Client: The target is the DUF4258 domain-containing protein from Candidatus Methanoperedens nitroreducens.

Target sequence: MDFDCSQHAEMKLKERKISKSEAEDIIKNPESVFLDIETGNLVAVGERKSRPGHRLIIVYSSGERIKLITVIDTSRMEIIKMREKRGRWVRIK

Starting nanobody sequence: EVQLVESGGGVVQPGGSLRLSCVASRIDVSEEVLAWYRQTPGNQRDWLATITTDGSTYYADSVKGRFTVSRDNAKNTVYLQMNSLRPEDTALYYCRDLLLLYWGQGTLVTVSS

Predicted starting complex, target first:
Amino acid sequence: MDFDCSQHAEMKLKERKISKSEAEDIIKNPESVFLDIETGNLVAVGERKSRPGHRLIIVYSSGERIKLITVIDTSRMEIIKMREKRGRWVRIK
Amino acid sequence: EVQLVESGGGVVQPGGSLRLSCVASRIDVSEEVLAWYRQTPGNQRDWLATITTDGSTYYADSVKGRFTVSRDNAKNTVYLQMNSLRPEDTALYYCRDLLLLYWGQGTLVTVSS
């Protein structure tokens, strides 16, 4: 799968030493997926295989091509819990 | 391979209505998450509406109250009922499976007097 990155997403990938292929693999085979009903963006969550105990949270747009918007590397899932609790992110997988 | 085929687009006057259809093959729409998008020239595809496996529906603010997404499992089809159409609704409309990331080819809606 070929996709675009925003300048912000490229900065985040570089900061965390996350390859584009790691992000792509998670988008292709995610542990969970959410719809952000305020933006229409999708959020894929999956294990970061190169860093056990961590997950990547990948926010991407669903236009003609997939565009990475931002990436979060975390061992804690608080942002998901908050967004889901407020009804902004709806689990679709 | 999965196919999504949209139909029902056409030319309609402002204030009019259209119903778009998205017929799926090689997947069961009752087990998928289907969505509608639209695109105007030079712009990205904008999300409009989603229907989830449990039948819940979600809408972008720009179409809430005017558009309704629904599903007919027996026909393996997802619909977009568009009411109170405006010239700014003129676009190419796409169906998408959000989990498998497949797109349809699109159907053109023109709202014009």
């Amino acid at each position: 799968m070929d996709f675009d990155c925003s300048q912000h997403a490229e900065m985040k990938l570089k900061e965390r030493k996350i390859s584009k292929s790691e992000a792509e693999d998670i988008i292709k085979n995610p542990e969970s997926v959410f719809l952000d009903i305020e933006t229409g963006n999708l959020v894929a969550v999956g294990e970061r295989k190169s860093r056990p105990g961590h997950r990547l949270i990948i926010v991407y747009s669903s236009g003609e091509r997939i565009k990475l918007i931002t990436v979060i590397d975390t061992s804690r899932m608080e942002i998901i819990k908050m967004r889901e609790k407020r009804g902004r992110w709806v689990r679709i997988k | 391979e999965v196919q999504l085929v949209e139909s029902g687009g056409g030319v309609v006057q402002p204030g009019g209505s259209l119903r778009l259809s998205c017929v799926a093959s090689r997947i069961d729409v009752s087990e998928e998450v289907l969505a509608w998008y639209r695109q105007t020239p030079g712009n990205q595809r904008d999300w409009l509406a989603t229907i989830t496996t449990d039948g819940s529906t979600y809408y972008a603010d720009s179409v809430k109250g005017r558009f309704t997404v629904s599903r007919d499992n027996a026909k393996n089809t997802v619909y977009l009922q568009m009411n109170s159409l405006r010239p700014e609704d003129t676009a190419l409309y796409y169906c998408r499976d959000l989990l498998l990331l497949y797109w349809g080819q699109g159907t053109l809606v023109t709202v014009s007097s």

Consultant: Every structure and binding outcome here is a prediction from modeled complexes, not a measurement.

Client: Does the candidate with D28A and L101F, numbered sequentially along the binder, bind more tightly or more loosely than the start?

Consultant: More tightly, by prediction, so it becomes the parent sequence. In CDR3, L101 only grazes target I27, Y60 and I66, whereas F101 packs against M1, I27 and I66. Binder L99 also gains target V33. The larger ring plausibly fills this hydrophobic patch better. Position 28 in CDR1 makes no lasting contact either way, but the edits come together, so neither earns sole credit.

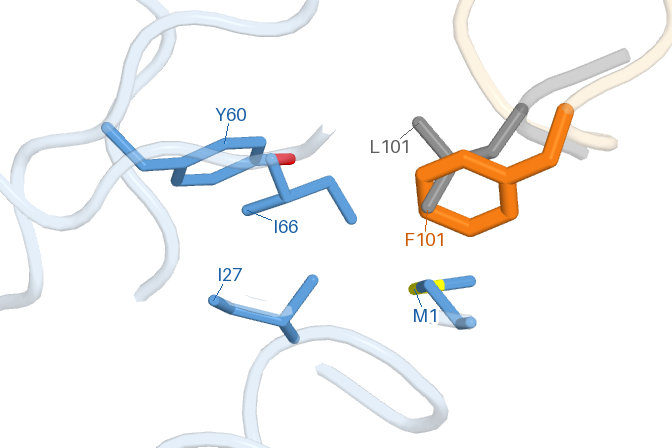
L101F beside target M1, I27, Y60 and I66, with the old side chain gray, the new one orange and target residues blue. Only one of the repeated predictions is pictured each time, with dashes for its possible hydrogen bonds; some don't hold up in repeat predictions, and the text doesn't count them.

Client: If we swap in L98D, does the binder hold on any differently?

Consultant: Yes, it is predicted to hold better, and this is the new parent sequence. This CDR3 position keeps target L42 but gives up I92. Binder Y37 gains target S62 and binder Y58 gains L35, while binder R96 loses its hydrogen bond to S62. Aspartate is no natural partner for leucine, so the benefit may come from neighbors resettling.

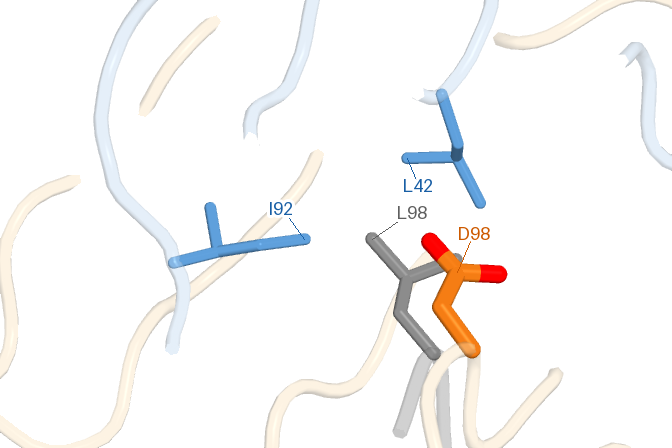
L98D with target L42 and I92.

Client: Is binding better after D54S, or not?

Consultant: Not better; it is predicted to be about the same, so the parent sequence stays. Neither residue at this CDR2 position steadily touches the target.

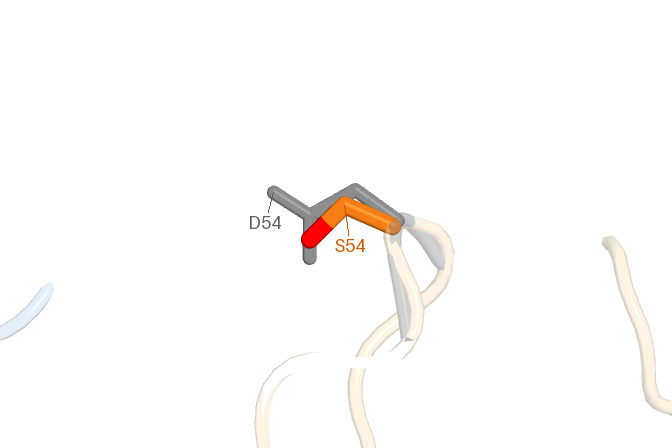
D54S, with no target residue near enough to draw.

Client: Would you expect Y58F with F101W to help the binder engage?

Consultant: No, I expect the pair to hinder it, so we drop both. In CDR2, F58 keeps target I37 and V90 but loses L35. W101 adds target K28 to the phenylalanine's partners, and binder R96 regains its hydrogen bond to S62. The missing hydroxyl or the bulkier ring could outweigh those gains.

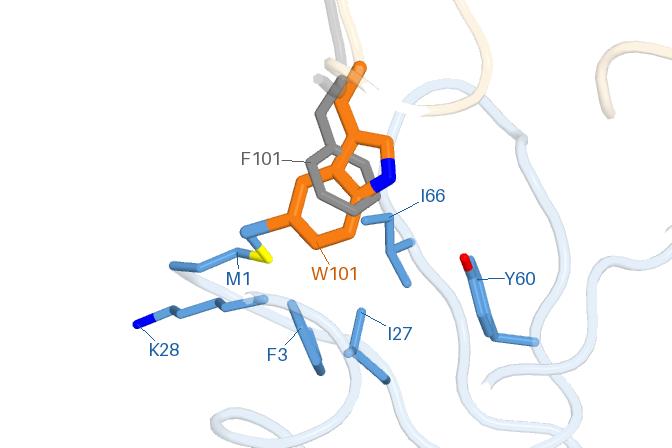
F101W among target M1, F3, I27, K28, Y60 and I66.

Client: Does E32R make binding tighter or looser?

Consultant: Neither; predicted binding is about equal, and the parent sequence stands. This CDR1 position has no steady contact with either charge. Elsewhere, changes may cancel: binder F101 gains target K28 and binder R96 trades packing on S62 for a hydrogen bond, while binder Y37 and Y58 lose S62 and L35, respectively.

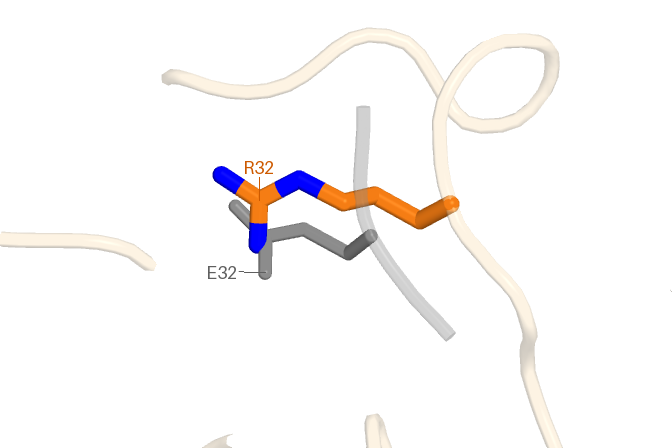
E32R, with no target residue close enough to show.

Client: With T53S swapped in, does the hold change?

Consultant: Not really, in the model, so we leave it out. Removing a methyl group from a CDR2 residue without steady target contact seems to matter little.

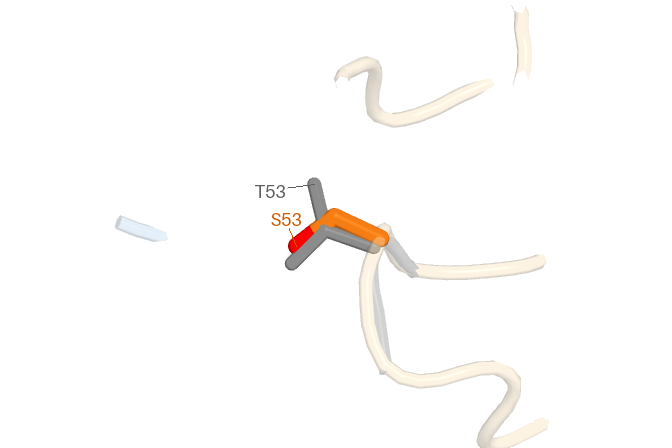
T53S, with no target residue within drawing range.

Client: Is binding better after V29I?

Consultant: It is predicted to be essentially unchanged, and we keep valine. Neither side chain at this CDR1 position settles against the target.

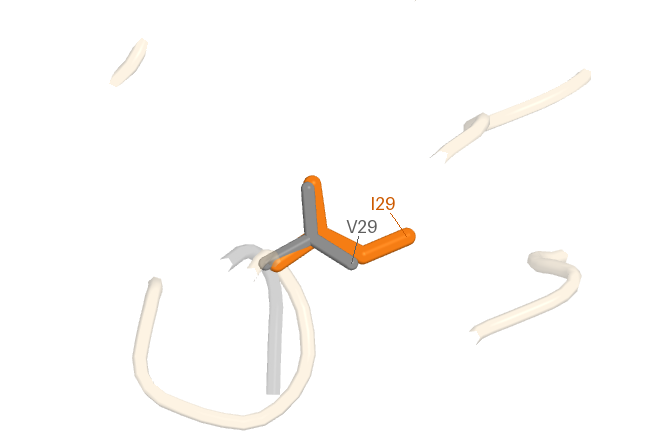
V29I, with no target residue nearby to display.

Client: Would you expect L99E to help engagement?

Consultant: No, I expect it to hinder engagement severely, so leucine stays. In CDR3, L99 lies against target V33, I92 and K93, while the glutamate candidate cannot be placed reliably. Despite the nearby lysine, a charge against two hydrophobic side chains is probably costly.

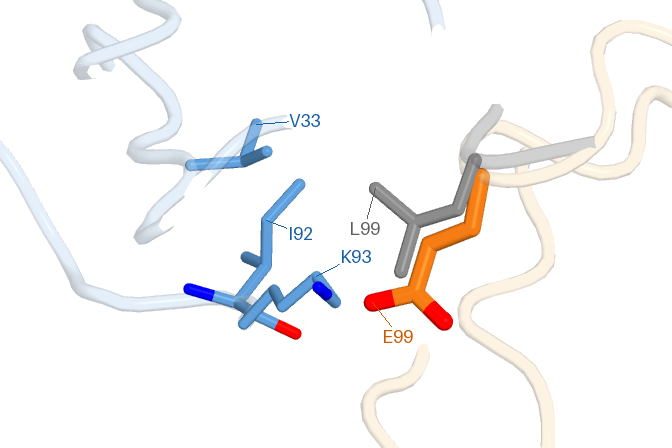
L99E laid onto the parent pose, with target V33, I92 and K93.

Client: Does Y58V bind more tightly or more loosely than the parent sequence?

Consultant: Far more loosely, by prediction, and we discard it. Binder Y58 spans target L35, I37 and V90; with valine, no dependable pose emerges. Valine is hydrophobic but probably too short to cover that strip.

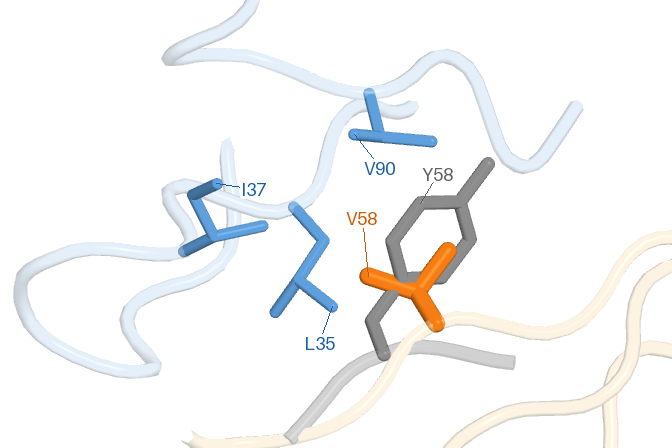
Y58V with target L35, I37 and V90.

Client: If we swap in T50E and Y59W, is the hold any different?

Consultant: Yes, the predicted hold is far weaker, so neither is kept. In CDR2, T50 rests on target L35, while Y59 has no steady contact. The candidate's placement is uncertain. A charge beside L35 is the likelier problem, but the tryptophan could contribute.

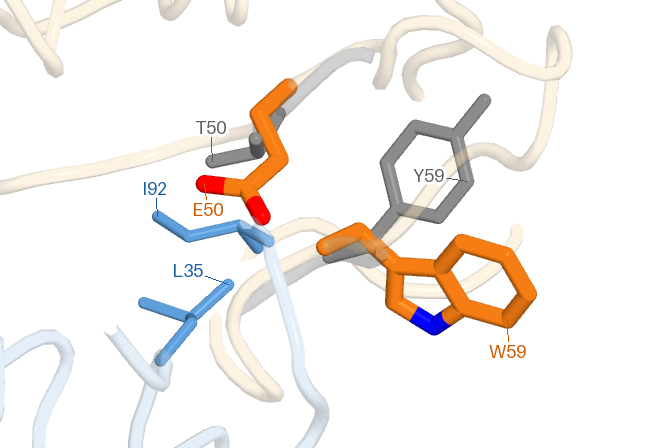
T50E and Y59W laid onto the parent pose, with target L35 and I92.

Client: Is binding better after R96Y and L99P, or not?

Consultant: It is predicted to be much worse, and the parent sequence remains. In CDR3, R96 packs against target S62 and L99 against V33, I92 and K93. The candidate has no trustworthy pose. Proline may distort the loop while removing leucine's packing, though tyrosine's share is unknown.

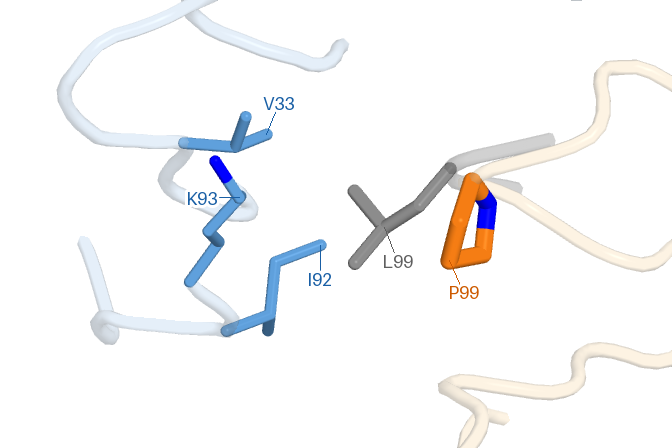
L99P laid onto the parent pose, with target V33, I92 and K93.

Client: Would you expect V33L with Y58F to help the binder?

Consultant: No, I expect a large setback, so we reject the pair. Binder V33 in CDR1 touches target I92, and binder Y58 covers L35, I37 and V90. The model cannot settle this candidate on the target. Y58F now appears in two weaker candidates, but never alone, so its blame is unproven.

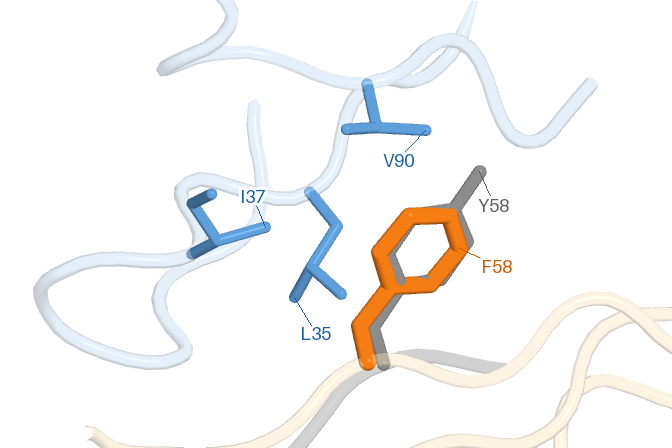
Y58F with target L35, I37 and V90.

Client: Does E32R with L100G bind more tightly or more loosely?

Consultant: More tightly, in the prediction, making this the parent sequence. Neither position steadily contacts the target, before or after. Binder F101 gains target K28, and binder L99 loses I92. E32R alone brings that K28 contact without benefit, which points to L100G or the combination. Glycine may let CDR3 bend more comfortably, but the contacts do not settle it.

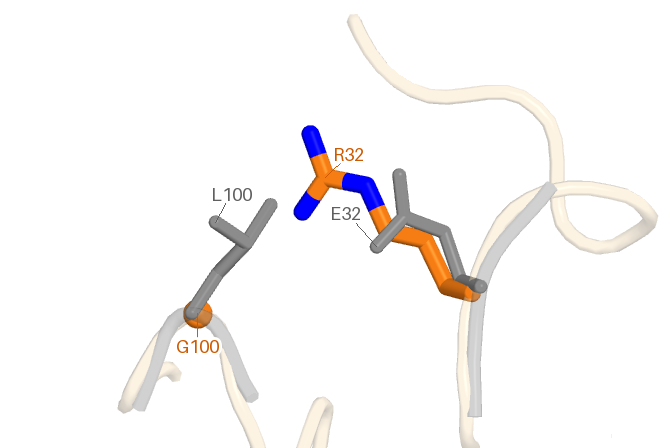
E32R and L100G, with no target residue close enough to draw.

Client: If we swap in R96G and L99Q, does the hold change?

Consultant: Yes, the binder is predicted to lose much of its hold, so both are dropped. Binder R96 rests on target S62, and binder L99 now on V33 and K93. The candidate yields no reliable pose. Glycine removes one side chain and glutamine makes the other polar; either could be responsible.

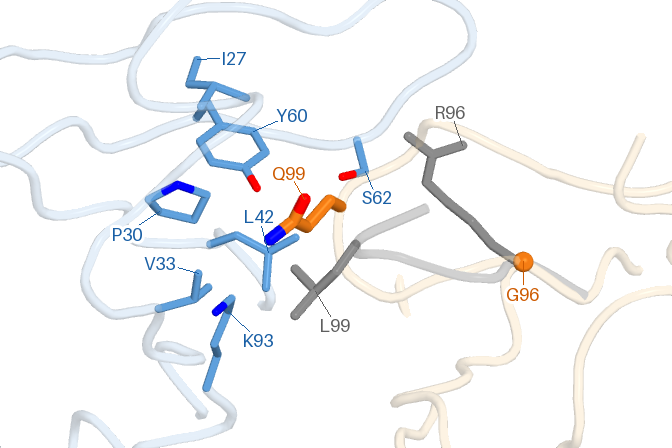
R96G and L99Q laid onto the parent pose, with target residues including V33, S62 and K93.

Client: Is binding better after T52D and Y58L?

Consultant: No, predicted binding is far worse, and we keep the parent sequence. In CDR2, T52 meets target I92 and Y58 meets L35, I37 and V90. This candidate cannot be positioned with confidence. A charge beside isoleucine and the loss of a broad ring are both plausible costs.

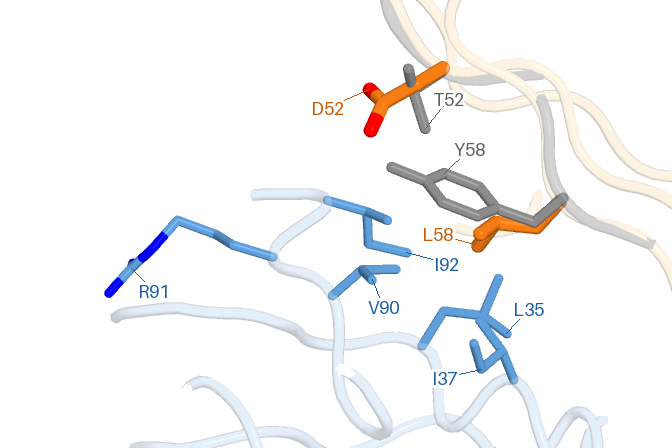
T52D and Y58L laid onto the parent pose, with target L35, I37, V90, R91 and I92.

Client: Would you expect D98L to help engagement?

Consultant: No, I expect it to hinder, so aspartate stays. Both residues touch target L42, but with leucine, binder R96 and W103 lose target S62, and binder F101 loses K28. This agrees with the earlier opposite edit and suggests that aspartate helps arrange the surrounding loop.

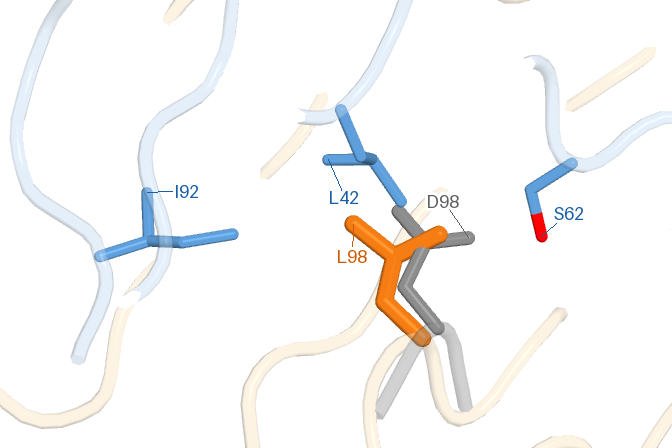
D98L with target L42, S62 and I92.

Client: Does R96K with L99S bind more tightly or more loosely?

Consultant: Much more loosely, the model predicts, so neither is adopted. Binder K96 keeps target S62 and adds a hydrogen bond, but S99 loses leucine's contacts with target V33 and K93. Binder T52 loses target I92, and binder F101 exchanges K28 for Y60. Losing leucine is the likelier cause, given L99E, though this pair does not isolate it.

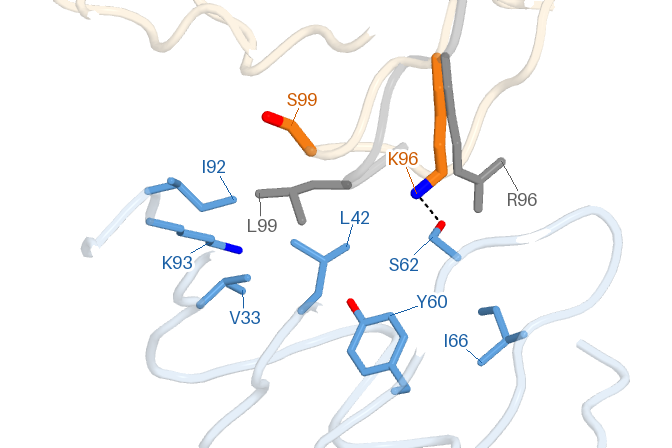
R96K and L99S with target residues including V33, S62, I92 and K93.

Client: If we swap in V33L alone, does the binder hold on differently?

Consultant: Yes, its predicted hold falls sharply, so valine stays. Binder L33 still touches target I92, and binder W47 gains T39, but binder T52 loses I92 and binder R45 loses its salt bridge to E64. The longer side chain may nudge the binder out of position. This edit could also account for the earlier result with V33L and Y58F.

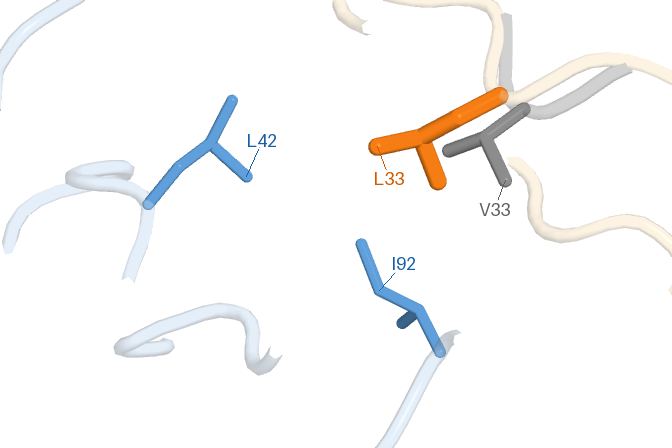
V33L with target L42 and I92.

Client: Which design comes out best overall?

Consultant: The one carrying D28A, E32R, L98D, L100G and L101F. It is predicted to bind far better than the start, with a confidently modeled interface.

Final sequence: EVQLVESGGGVVQPGGSLRLSCVASRIAVSERVLAWYRQTPGNQRDWLATITTDGSTYYADSVKGRFTVSRDNAKNTVYLQMNSLRPEDTALYYCRDDLGFYWGQGTLVTVSS

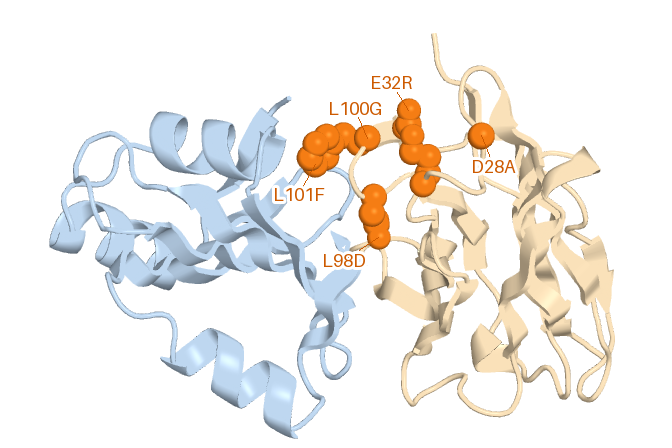
The whole final complex, with the target pale blue, the binder pale orange and side chains that differ from the start as orange spheres.

Client: What does this target want from a binder?

Consultant: The predictions favor well-fitted hydrophobic cover of its strands and the neighboring helix. That means a large aromatic, here tyrosine, at binder 58 over target L35, I37 and V90, supported by binder W47 and T50. They favor compact, uncharged binder V33 and T52 against target I92, leucine at binder 99 against target V33 and K93, and phenylalanine at binder 101 against target M1, I27, K28 and I66.

At the target's S62 to E64 loop, the favored design uses binder Y37, R96 and W103 for packing and R45 for a salt bridge, though none is varied alone. Within CDR3, the predictions prefer aspartate to leucine at 98, and apparently glycine at 100. Binder 29, 53 and 54 tolerate the edits tried.

The clearest things to avoid are a charge at binder 99, a small side chain at 58 and extra length at 33. Paired edits also caution against polar residues or proline at 99, and acidic residues at 50 or 52.